The target is Cmr5, a CRISPR type III-B/RAMP module-associated protein from the PVC group.

Target sequence: MQNLEQLRARNALDFIHNNAAITGPDGGNILSKLPTMIVADGLLATAAFAKAKGGDFEKTIDNIFTHLKALTITDGIQDLASKGALELQRASSEAIAYANYIKRFGKAKRKEG

Starting nanobody, numbered sequentially along the chain: QVQLVESGGGLVQAGGSLRLSCAASGNIRNIEAMGWYRQTPGSQRELVATIIADGGTLAGNTNYVDSVKGRFTISGDNAKNTVYLQMSSLKPEDTAVYYCNLYKWDSADDEVYLYWGQGTQVTVSS

Computed backbone of the complex, before any changes:
Amino acid sequence: MQNLEQLRARNALDFIHNNAAITGPDGGNILSKLPTMIVADGLLATAAFAKAKGGDFEKTIDNIFTHLKALTITDGIQDLASKGALELQRASSEAIAYANYIKRFGKAKRKEG
Amino acid sequence: QVQLVESGGGLVQAGGSLRLSCAASGNIRNIEAMGWYRQTPGSQRELVATIIADGGTLAGNTNYVDSVKGRFTISGDNAKNTVYLQMSSLKPEDTAVYYCNLYKWDSADDEVYLYWGQGTQVTVSS
């Protein structure tokens, strides 16, 4: 059994490596915005926005929900929409924490040695 | 401030084995992850394997690209600040320059920094 910080780091790094375009200047905006949007607007509203926007927003929100599903927190957006406040709060807290891991790895600054 | 030196590459026949090493030196506190990537002529650098730090040691979660699962193993030796890639059942399509990288968290600015090594050539002959 892996600890939660380990799983967040592994999943975030895997996502970033498979989605290099997200780490560019415009992609960095997405990574900065998503944690803030989840805090400000909530996970479900943020997810609806990201799905409607498509592209890198959608890819990132889909990965967040894949992470939540792996933790057995929710099976997806529709599943979460049918849950009570406690389940939504738990999902939102983990989504924020995980989104911050994606941001930190995706915005990693290259150092010239 | 961090230097990564890969070694262990070379020429090997298909079906053979090699062990790559990546020694990290310098200011290597707060390592978040290390990994191996490879680049073939005319292609972009691709992920091969990663290992996540667990409590400051390279013994946490690992991940692999599908094409190497079951054949390659990434591991760490914290006493030597070294990560390894044990490669077995090598195929000609594994021929590439293999690069080590390292993600390091810097508490002063709360940023993650990415360092790359120089690369080591692996050539698998049929």
């Amino acid at each position: 059994m892996q600890n939660l910080e380990q799983l967040r780091a592994r999943n975030a790094l895997d996502f970033i490596h498979n989605n290099a375009a997200i780490t560019g200047p415009d992609g960095g905006n997405i990574l900065s915005k998503l944690p803030t949007m989840i805090v400000a607007d909530g996970l479900l509203a943020t997810a609806a926005f990201a799905k409607a926007k498509g592209g890198d927003f959608e890819k990132t929100i889909d990965n967040i929900f894949t992470h939540l599903k792996a933790l057995t927190i929710t099976d997806g957006i529709q599943d979460l929409a049918s849950k009570g406040a406690l389940e939504l709060q738990r999902a939102s807290s983990e989504a924020i924490a995980y989104a911050n891991y994606i941001k930190r790895f995706g915005k990693a600054k290259r150092k010239e040695g | 401030q961090v230097q990564l030196v890969e070694s262990g590459g070379g020429l090997v026949q298909a079906g053979g084995s090699l062990r790559l090493s990546c020694a990290a030196s310098g200011n290597i506190r707060n390592i978040e992850a290390m990994g191996w990537y490879r680049q073939t002529p005319g292609s972009q650098r691709e992920l091969v394997a990663t290992i996540i730090a667990d409590g400051g040691t390279l013994a946490g979660n690992t991940n692999y690209v599908d094409s190497v699962k079951g054949r390659f193993t990434i591991s760490g030796d914290n006493a030597k600040n070294t990560v390894y890639l044990q490669m077995s059942s090598l195929k000609p399509e594994d021929t590439a320059v293999y690069y080590c990288n390292l993600y390091k968290w810097d508490s002063a600015d709360d940023e993650v920094y990415l360092y790359w090594g120089q690369g080591t050539q692996v050539t698998v002959s049929s």

All structures and effects described here are unverified predictions, computed rather than measured.

## Variant 1: Y103F

Binder Tyr103, in CDR3, packs against target Leu13, Phe105 and Ala108 and hydrogen-bonds to His17. How does Y103F alter the interaction?

Prediction: It is diminished, and the starting design remains the running best. The model cannot place the variant reliably. Phenylalanine keeps the ring, so the missing hydroxyl probably matters at this partly polar site.

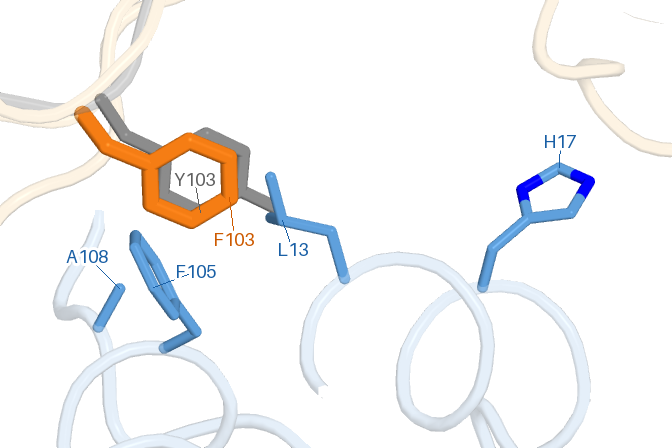
Y103F near target Leu13, His17, Phe105 and Ala108, with the old side chain gray, the new one orange and target residues blue. Throughout, dashed lines are the polar contacts of just the one model drawn; some don't hold up in repeat predictions, and the text doesn't count them.

## Variant 2: D106N

Binder Asp106, in CDR3, has no stable contact with the target. Would the D106N variant outcompete the running best?

Prediction: Yes, plausibly it would, and it becomes the running best. Asn106 makes no lasting contact either, so its contacts do not explain the gain. Removing the charge may affect how the loop sits.

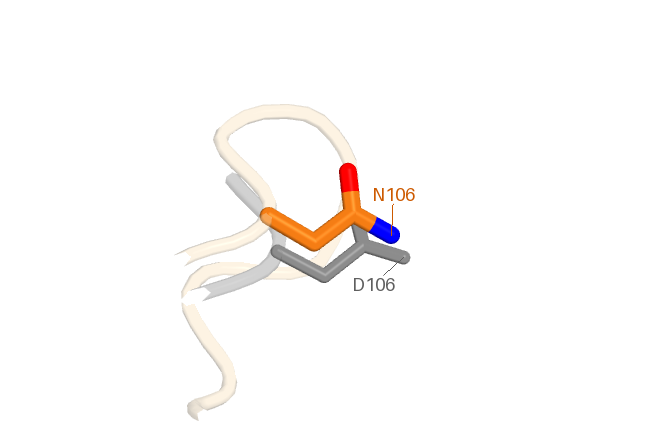
D106N, with no target residue close enough to draw.

## Variant 3: I52Y and E111R

Binder Ile52, in CDR2, rests on target Gln6, Ala9 and Arg10, while Glu111, in CDR3, now forms a salt bridge with target Lys107. What is the binding outcome of I52Y with E111R?

Prediction: A large reduction, so neither edit is kept. No dependable pose emerges. Tyrosine may be too bulky against the helix, and arginine puts a positive charge beside a lysine. Either could be responsible.

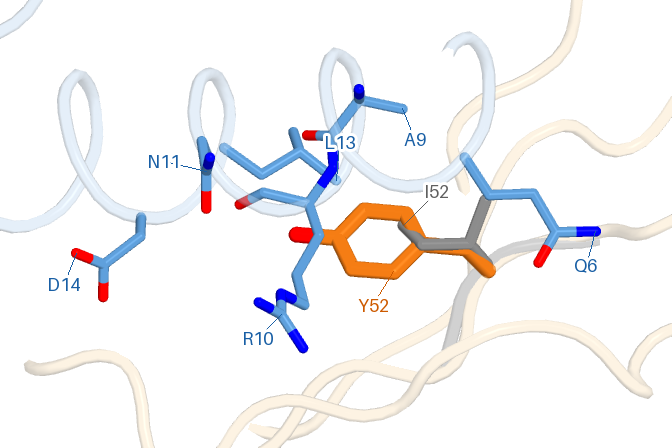
I52Y laid onto the earlier design's pose, near target Gln6, Ala9, Arg10 and Leu13.

## Variant 4: E32V and V112I

Binder Glu32, in CDR1, lies against target Phe105, and Val112, in CDR3, touches target Arg104 and Ala108. Is the E32V, V112I variant a stronger or weaker binder than the running best?

Prediction: Much stronger, and both edits carry forward. Val32 still meets Phe105, which Ile112 now also reaches. Binder Thr50 gains contacts with target Arg10 and Leu13, and binder Asp54 moves its hydrogen bond from Gln6 to Asn3. A more hydrophobic cover for Phe105 is a likely reason, though neither edit is tested alone.

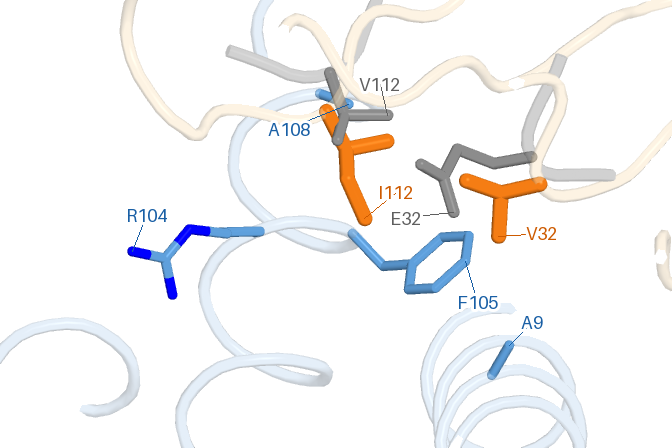
E32V and V112I near target Ala9, Arg104, Phe105 and Ala108.

## Variant 5: Y103Q and D110E

Binder Tyr103 covers target Leu13, Phe105 and Ala108. Binder Asp110, in CDR3, holds target Arg104 through a salt bridge and a backbone hydrogen bond. How do Y103Q and D110E alter the interaction?

Prediction: It is greatly diminished, and both are dropped. The pose becomes uncertain. Glutamate preserves the charge, making the lost aromatic ring the likelier cause, although the longer acid may also fit poorly.

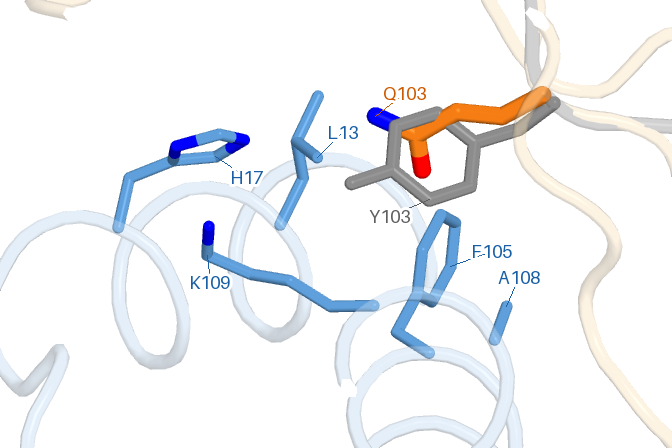
Y103Q laid onto the earlier design's pose, near target Leu13, His17, Phe105 and Ala108.

## Variant 6: D54S and Y113R

Binder Asp54, in CDR2, hydrogen-bonds to target Asn3 and touches Gln6. Tyr113, in CDR3, only grazes target Ala108. Would the D54S, Y113R variant outcompete the running best?

Prediction: Plausibly not; they look evenly matched, and the running best stays. Ser54 hydrogen-bonds to Gln6 instead, and Arg113 also just brushes Ala108. One polar contact seems to replace another, while position 113 contributes little in this pose.

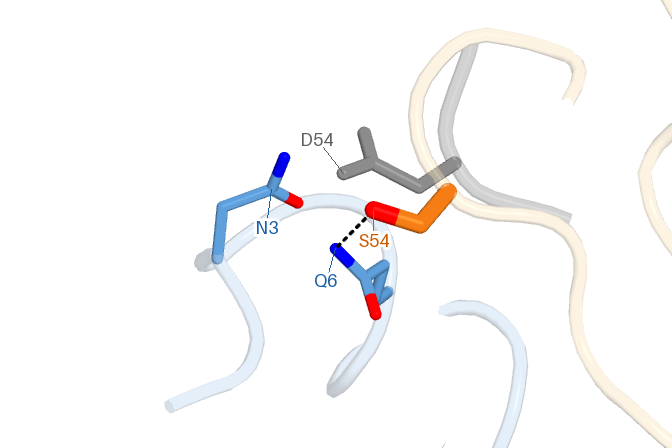
D54S near target Asn3 and Gln6.

## Variant 7: E111W and I112D

Binder Glu111 pairs with target Lys107, and Ile112 sits against target Arg104, Phe105 and Ala108. What is the binding outcome of E111W with I112D?

Prediction: A large reduction, and the pair is discarded. The model finds no convincing arrangement. Tryptophan cannot form the salt bridge, and aspartate brings charge to a largely nonpolar patch, so both may contribute.

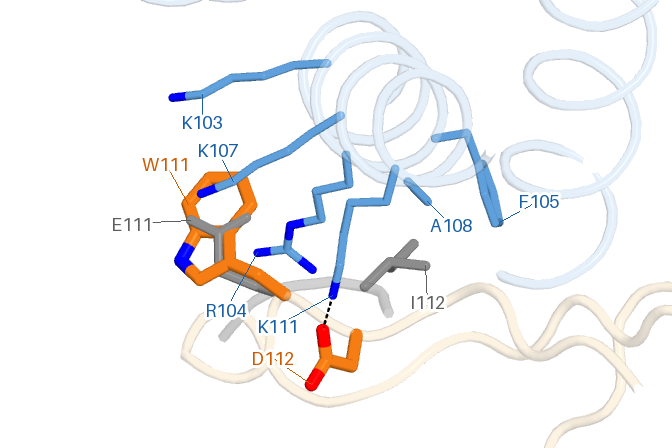
E111W and I112D near target Arg104, Phe105, Lys107 and Ala108.

## Variant 8: V32E and I112W

Binder Val32 and Ile112 both touch target Phe105, with Ile112 also meeting Arg104 and Ala108. Is the V32E, I112W variant stronger or weaker than the running best?

Prediction: Much weaker, so Val32 and Ile112 stay. The variant has no reliable pose. Earlier designs dock with Glu32, which suggests that tryptophan overfills the site, although restoring the charge may cost something too.

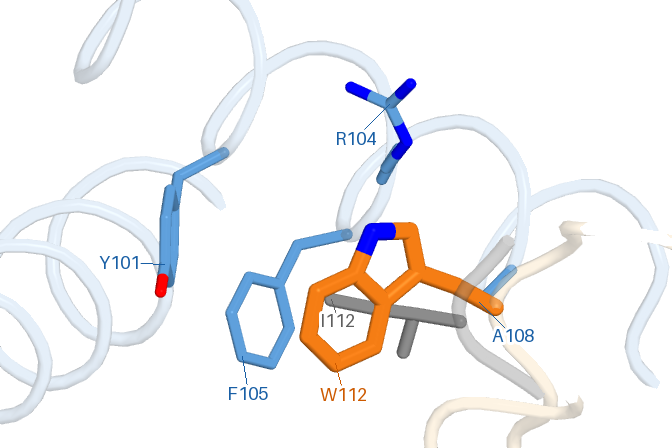
I112W laid onto the earlier design's pose, near target Tyr101, Arg104, Phe105 and Ala108.

## Variant 9: D54T and Y103N

Binder Asp54 contacts target Asn3 and Gln6, while Tyr103 spans target Leu13, Phe105 and Ala108. How do D54T and Y103N alter the interaction?

Prediction: It is diminished, and neither is retained. Thr54 touches Gln6 but loses the bond to Asn3, and Asn103 reaches only Phe105. Binder Asp109 gains a salt bridge to target Lys109 as Glu111 loses its own to Lys107. Since variant 6 tolerates losing Asp54, reduced packing at 103 is the likelier cause.

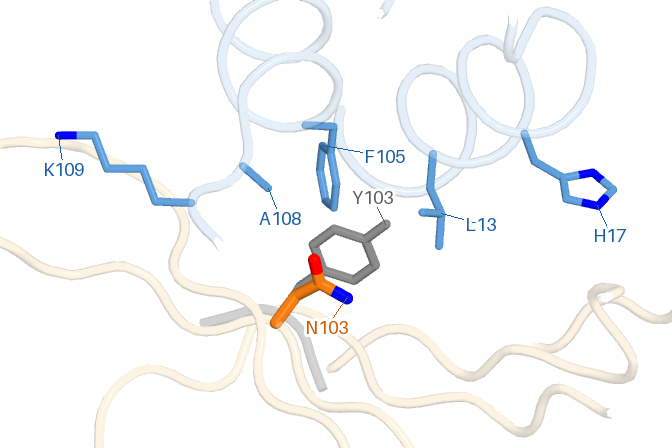
Y103N near target Leu13, His17, Phe105 and Ala108.

## Variant 10: I51F and I52T

In CDR2, binder Ile51 makes only glancing contact with target Arg10, and Ile52 lies across Gln6, Ala9 and Arg10. Would the I51F, I52T variant outcompete the running best?

Prediction: No, plausibly it would lose by a wide margin, and it is set aside. Phe51 makes no consistent contact, and Thr52 no longer reaches Gln6. Binder Thr50 and Asn61 lose hydrogen bonds to Arg10. The smaller threonine, the bulkier phenylalanine or both may unsettle CDR2 against the helix.

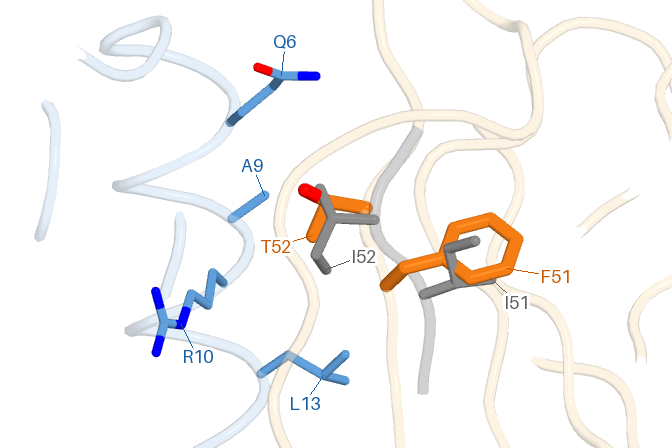
I51F and I52T near target Gln6, Ala9, Arg10 and Leu13.

## Variant 11: D110Y and L114Y

Binder Asp110 forms a salt bridge with target Arg104, and Leu114, in CDR3, touches target Ala108 and Glu112. What is the binding outcome of D110Y with L114Y?

Prediction: A large reduction, leaving the running best unchanged. The model cannot settle on a pose. Tyr110 gives up the charge pairing and Tyr114 may crowd the target's tail, but their effects cannot be separated.

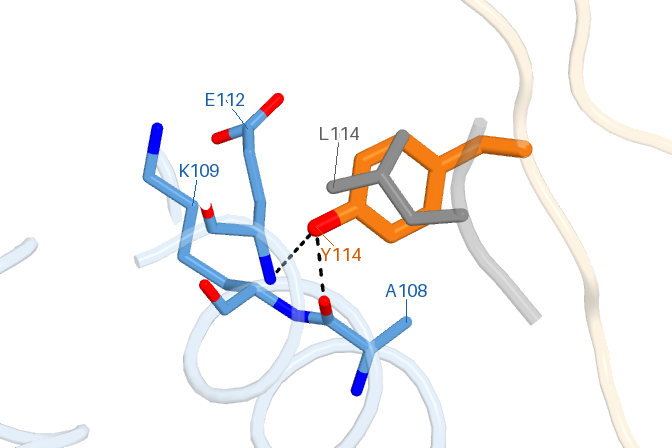
L114Y near target Ala108, Lys109 and Glu112.

## Variant 12: W105Y and S107P

In CDR3, binder Trp105 leans on target Arg104, while Ser107 has no persistent target contact. Is the W105Y, S107P variant stronger or weaker than the running best?

Prediction: Stronger, and it becomes the running best. Tyr105 keeps the Arg104 contact, and Pro107 stays clear of the target. Binder Glu111 shifts from target Lys107 to Lys109, and binder Asn61 packs against Arg10, although binder Arg45 comes near the like-charged target Arg110. Proline may stiffen the loop, or the smaller ring may fit better.

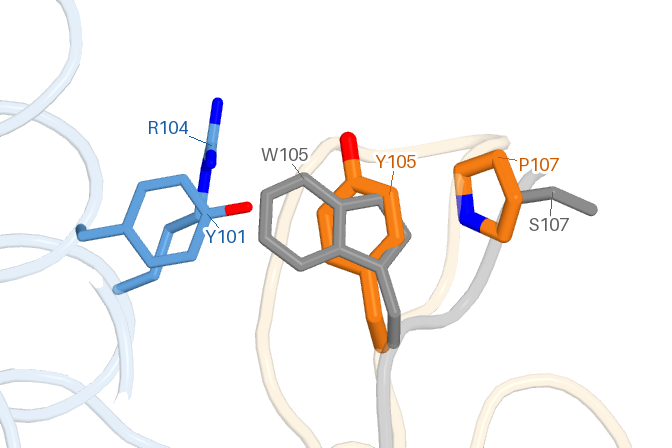
W105Y and S107P, with target Tyr101 and Arg104.

## Variant 13: G55R

Binder Gly55, in CDR2, makes no regular contact with the target. How does G55R alter the interaction?

Prediction: It is greatly diminished, so glycine stays. Arg55 finds no partner either. Binder Thr50 and Asn61 lose hydrogen bonds to target Arg10, and Asp54 loses its bond to Asn3, though binder Asp109 gains a salt bridge to Lys109. Glycine probably permits a backbone shape that positions its neighbors.

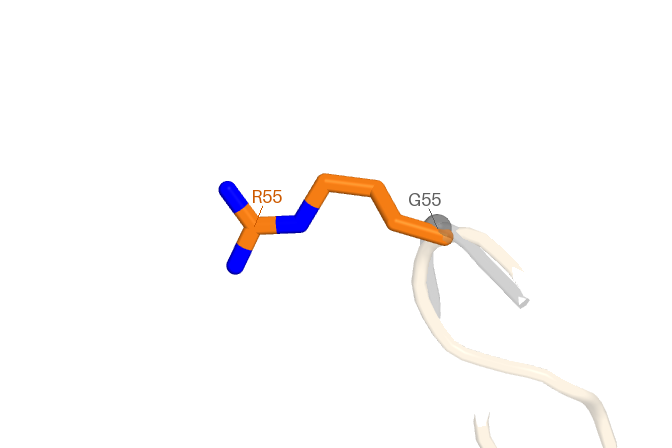
G55R, with no target residue near enough to draw.

## Variant 14: Y113R

Binder Tyr113 now packs against target Lys109 and Lys111. Would the Y113R variant outcompete the running best?

Prediction: No, plausibly it would lose, and the edit is dropped. Arg113 holds no stable contact, and binder Glu111 swaps Lys109 for Lys107 and Lys111. The ring probably suits the lysines' hydrocarbon stems better than another positive charge does. In variant 6, where this edit accompanies D54S without cost, Tyr113 has little contact to lose.

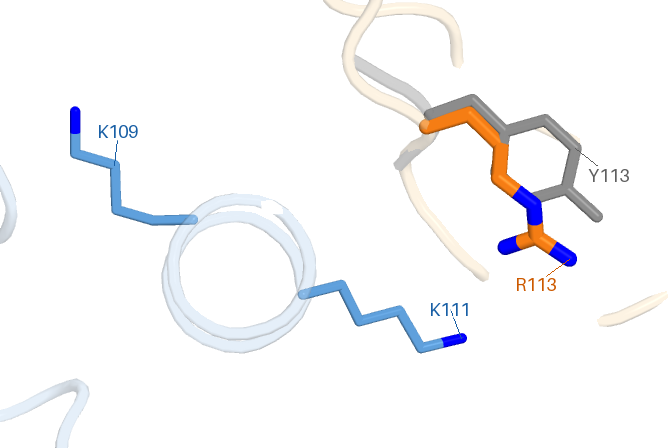
Y113R near target Lys109 and Lys111.

## Variant 15: D110P

Binder Asp110 makes a salt bridge to target Arg104. What is the binding outcome of D110P?

Prediction: A large reduction, so aspartate is retained. Pro110 offers Arg104 only a backbone hydrogen bond, and binder Tyr105 also loses touch with that arginine. A new salt bridge from binder Glu111 to target Lys107 does not compensate. Both the lost charge and proline's backbone constraint may matter.

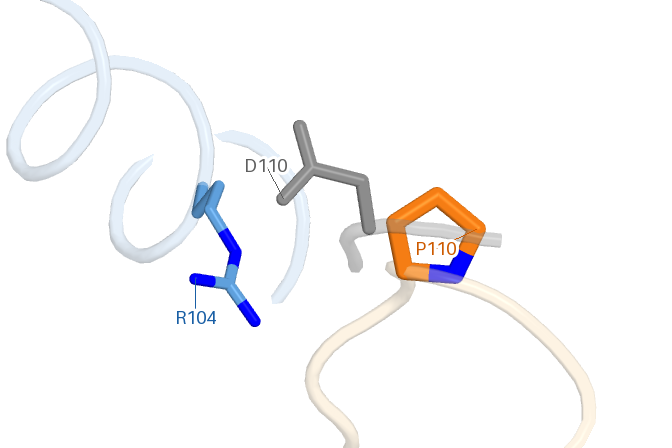
D110P beside target Arg104.

## Variant 16: Y103K and Y115D

Binder Tyr103 rests on target Leu13 and Phe105, and Tyr115, in CDR3, lies along target Lys111, Glu112 and Gly113. Is the Y103K, Y115D variant stronger or weaker than the running best?

Prediction: Much weaker, and neither edit is kept. No trustworthy pose results. Lysine would bring charge to a hydrophobic patch, while aspartate removes a broad packing surface near the acidic Glu112. Either could explain the loss.

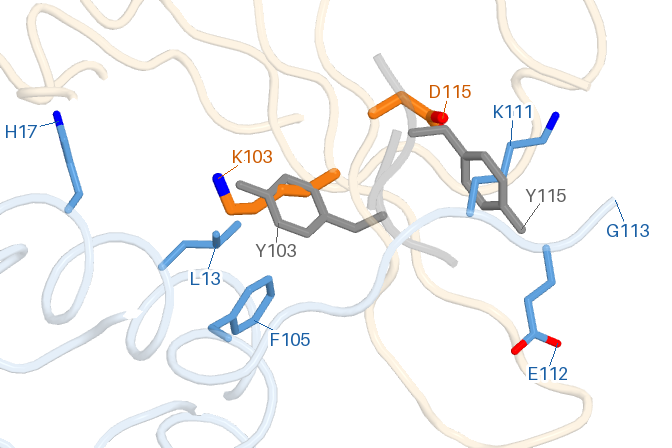
Y103K and Y115D near target Leu13, Phe105, Lys111, Glu112 and Gly113.

## Variant 17: L114A

The backbone of binder Leu114 hydrogen-bonds to the backbones of target Lys109 and Lys111. How does L114A alter the interaction?

Prediction: It is diminished, so leucine stays. Ala114 touches target Glu112 but loses the backbone pairing, and binder Glu111 moves from Lys109 to Lys107. Alanine could make the same backbone bonds, so leucine's side chain probably helps keep the chains aligned.

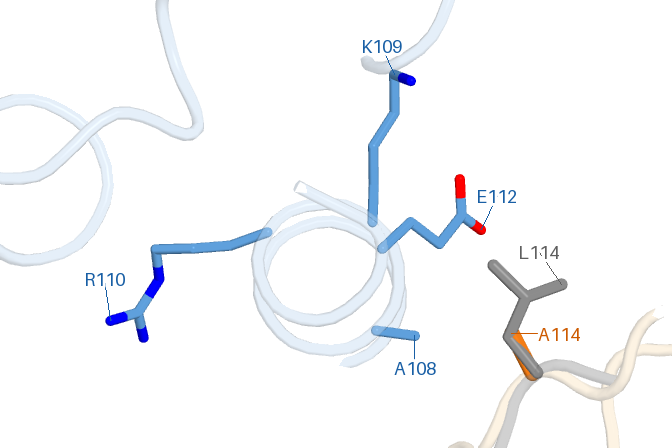
L114A near target Ala108, Lys109, Arg110 and Glu112.

## Variant 18: I51Q and Y113L

Binder Ile51 skims target Arg10, and Tyr113 lies against target Lys109 and Lys111. Would the I51Q, Y113L variant outcompete the running best?

Prediction: No, plausibly it would lose, and it is not carried forward. Gln51 still just skims Arg10, while Leu113 has no lasting contact. Binder Glu111 shifts as in variant 14, which points to the lost ring, although I51Q may contribute.

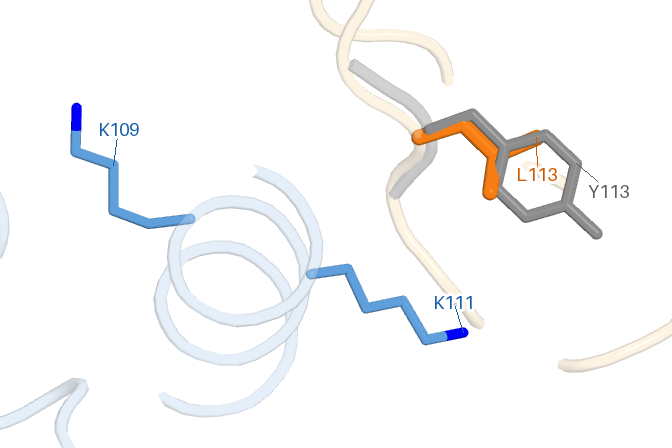
Y113L near target Lys109 and Lys111.

## What the predictions favor

The overall best is variant 12, carrying E32V, W105Y, D106N, S107P and V112I. It is predicted to bind much better than the starting design, with a confidently modelled interface.

Final sequence: QVQLVESGGGLVQAGGSLRLSCAASGNIRNIVAMGWYRQTPGSQRELVATIIADGGTLAGNTNYVDSVKGRFTISGDNAKNTVYLQMSSLKPEDTAVYYCNLYKYNPADDEIYLYWGQGTQVTVSS

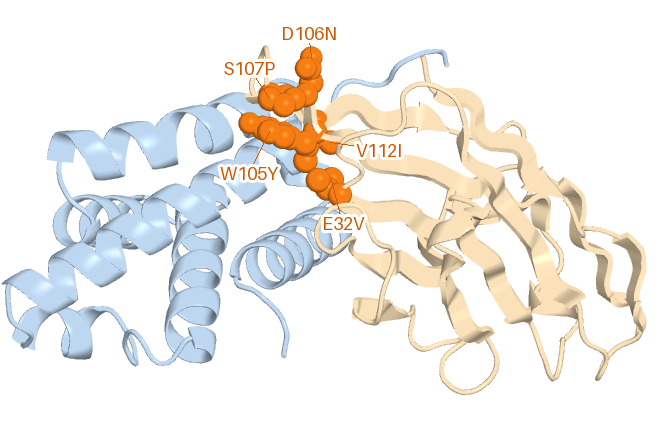
The whole final complex, with the target pale blue, the binder pale orange and side chains that differ from the start as orange spheres.

The predictions favor hydrophobic cover for target Phe105 from binder Val32, Ile112 and Tyr103, the last also reaching Leu13. Every variant replacing Tyr103 fares worse, even the one with phenylalanine. Target Arg104 suits an acid, binder Asp110, alongside the ring of Tyr105. Asn106 and Pro107 belong to improved designs without steadily touching the target.

Along the target's first helix, the model prefers a medium-sized hydrophobe at binder position 52 and glycine at 55, with Thr50 and Asn61 hydrogen-bonding to Arg10. Position 54 appears more forgiving. Binder Tyr37 and Leu47 meet target His17, and Asn63 bonds to Asp14, though these are untested.

The target's lysine-rich tail appears to want an acid at binder position 111, aromatic rings at 113 and 115, and leucine at 114 to support backbone pairing. The predictions argue against charge near Phe105, positive side chains facing the lysines, large rings at 52 or 112, and edits that disturb the shape of CDR2, although several of these lessons rest on paired edits.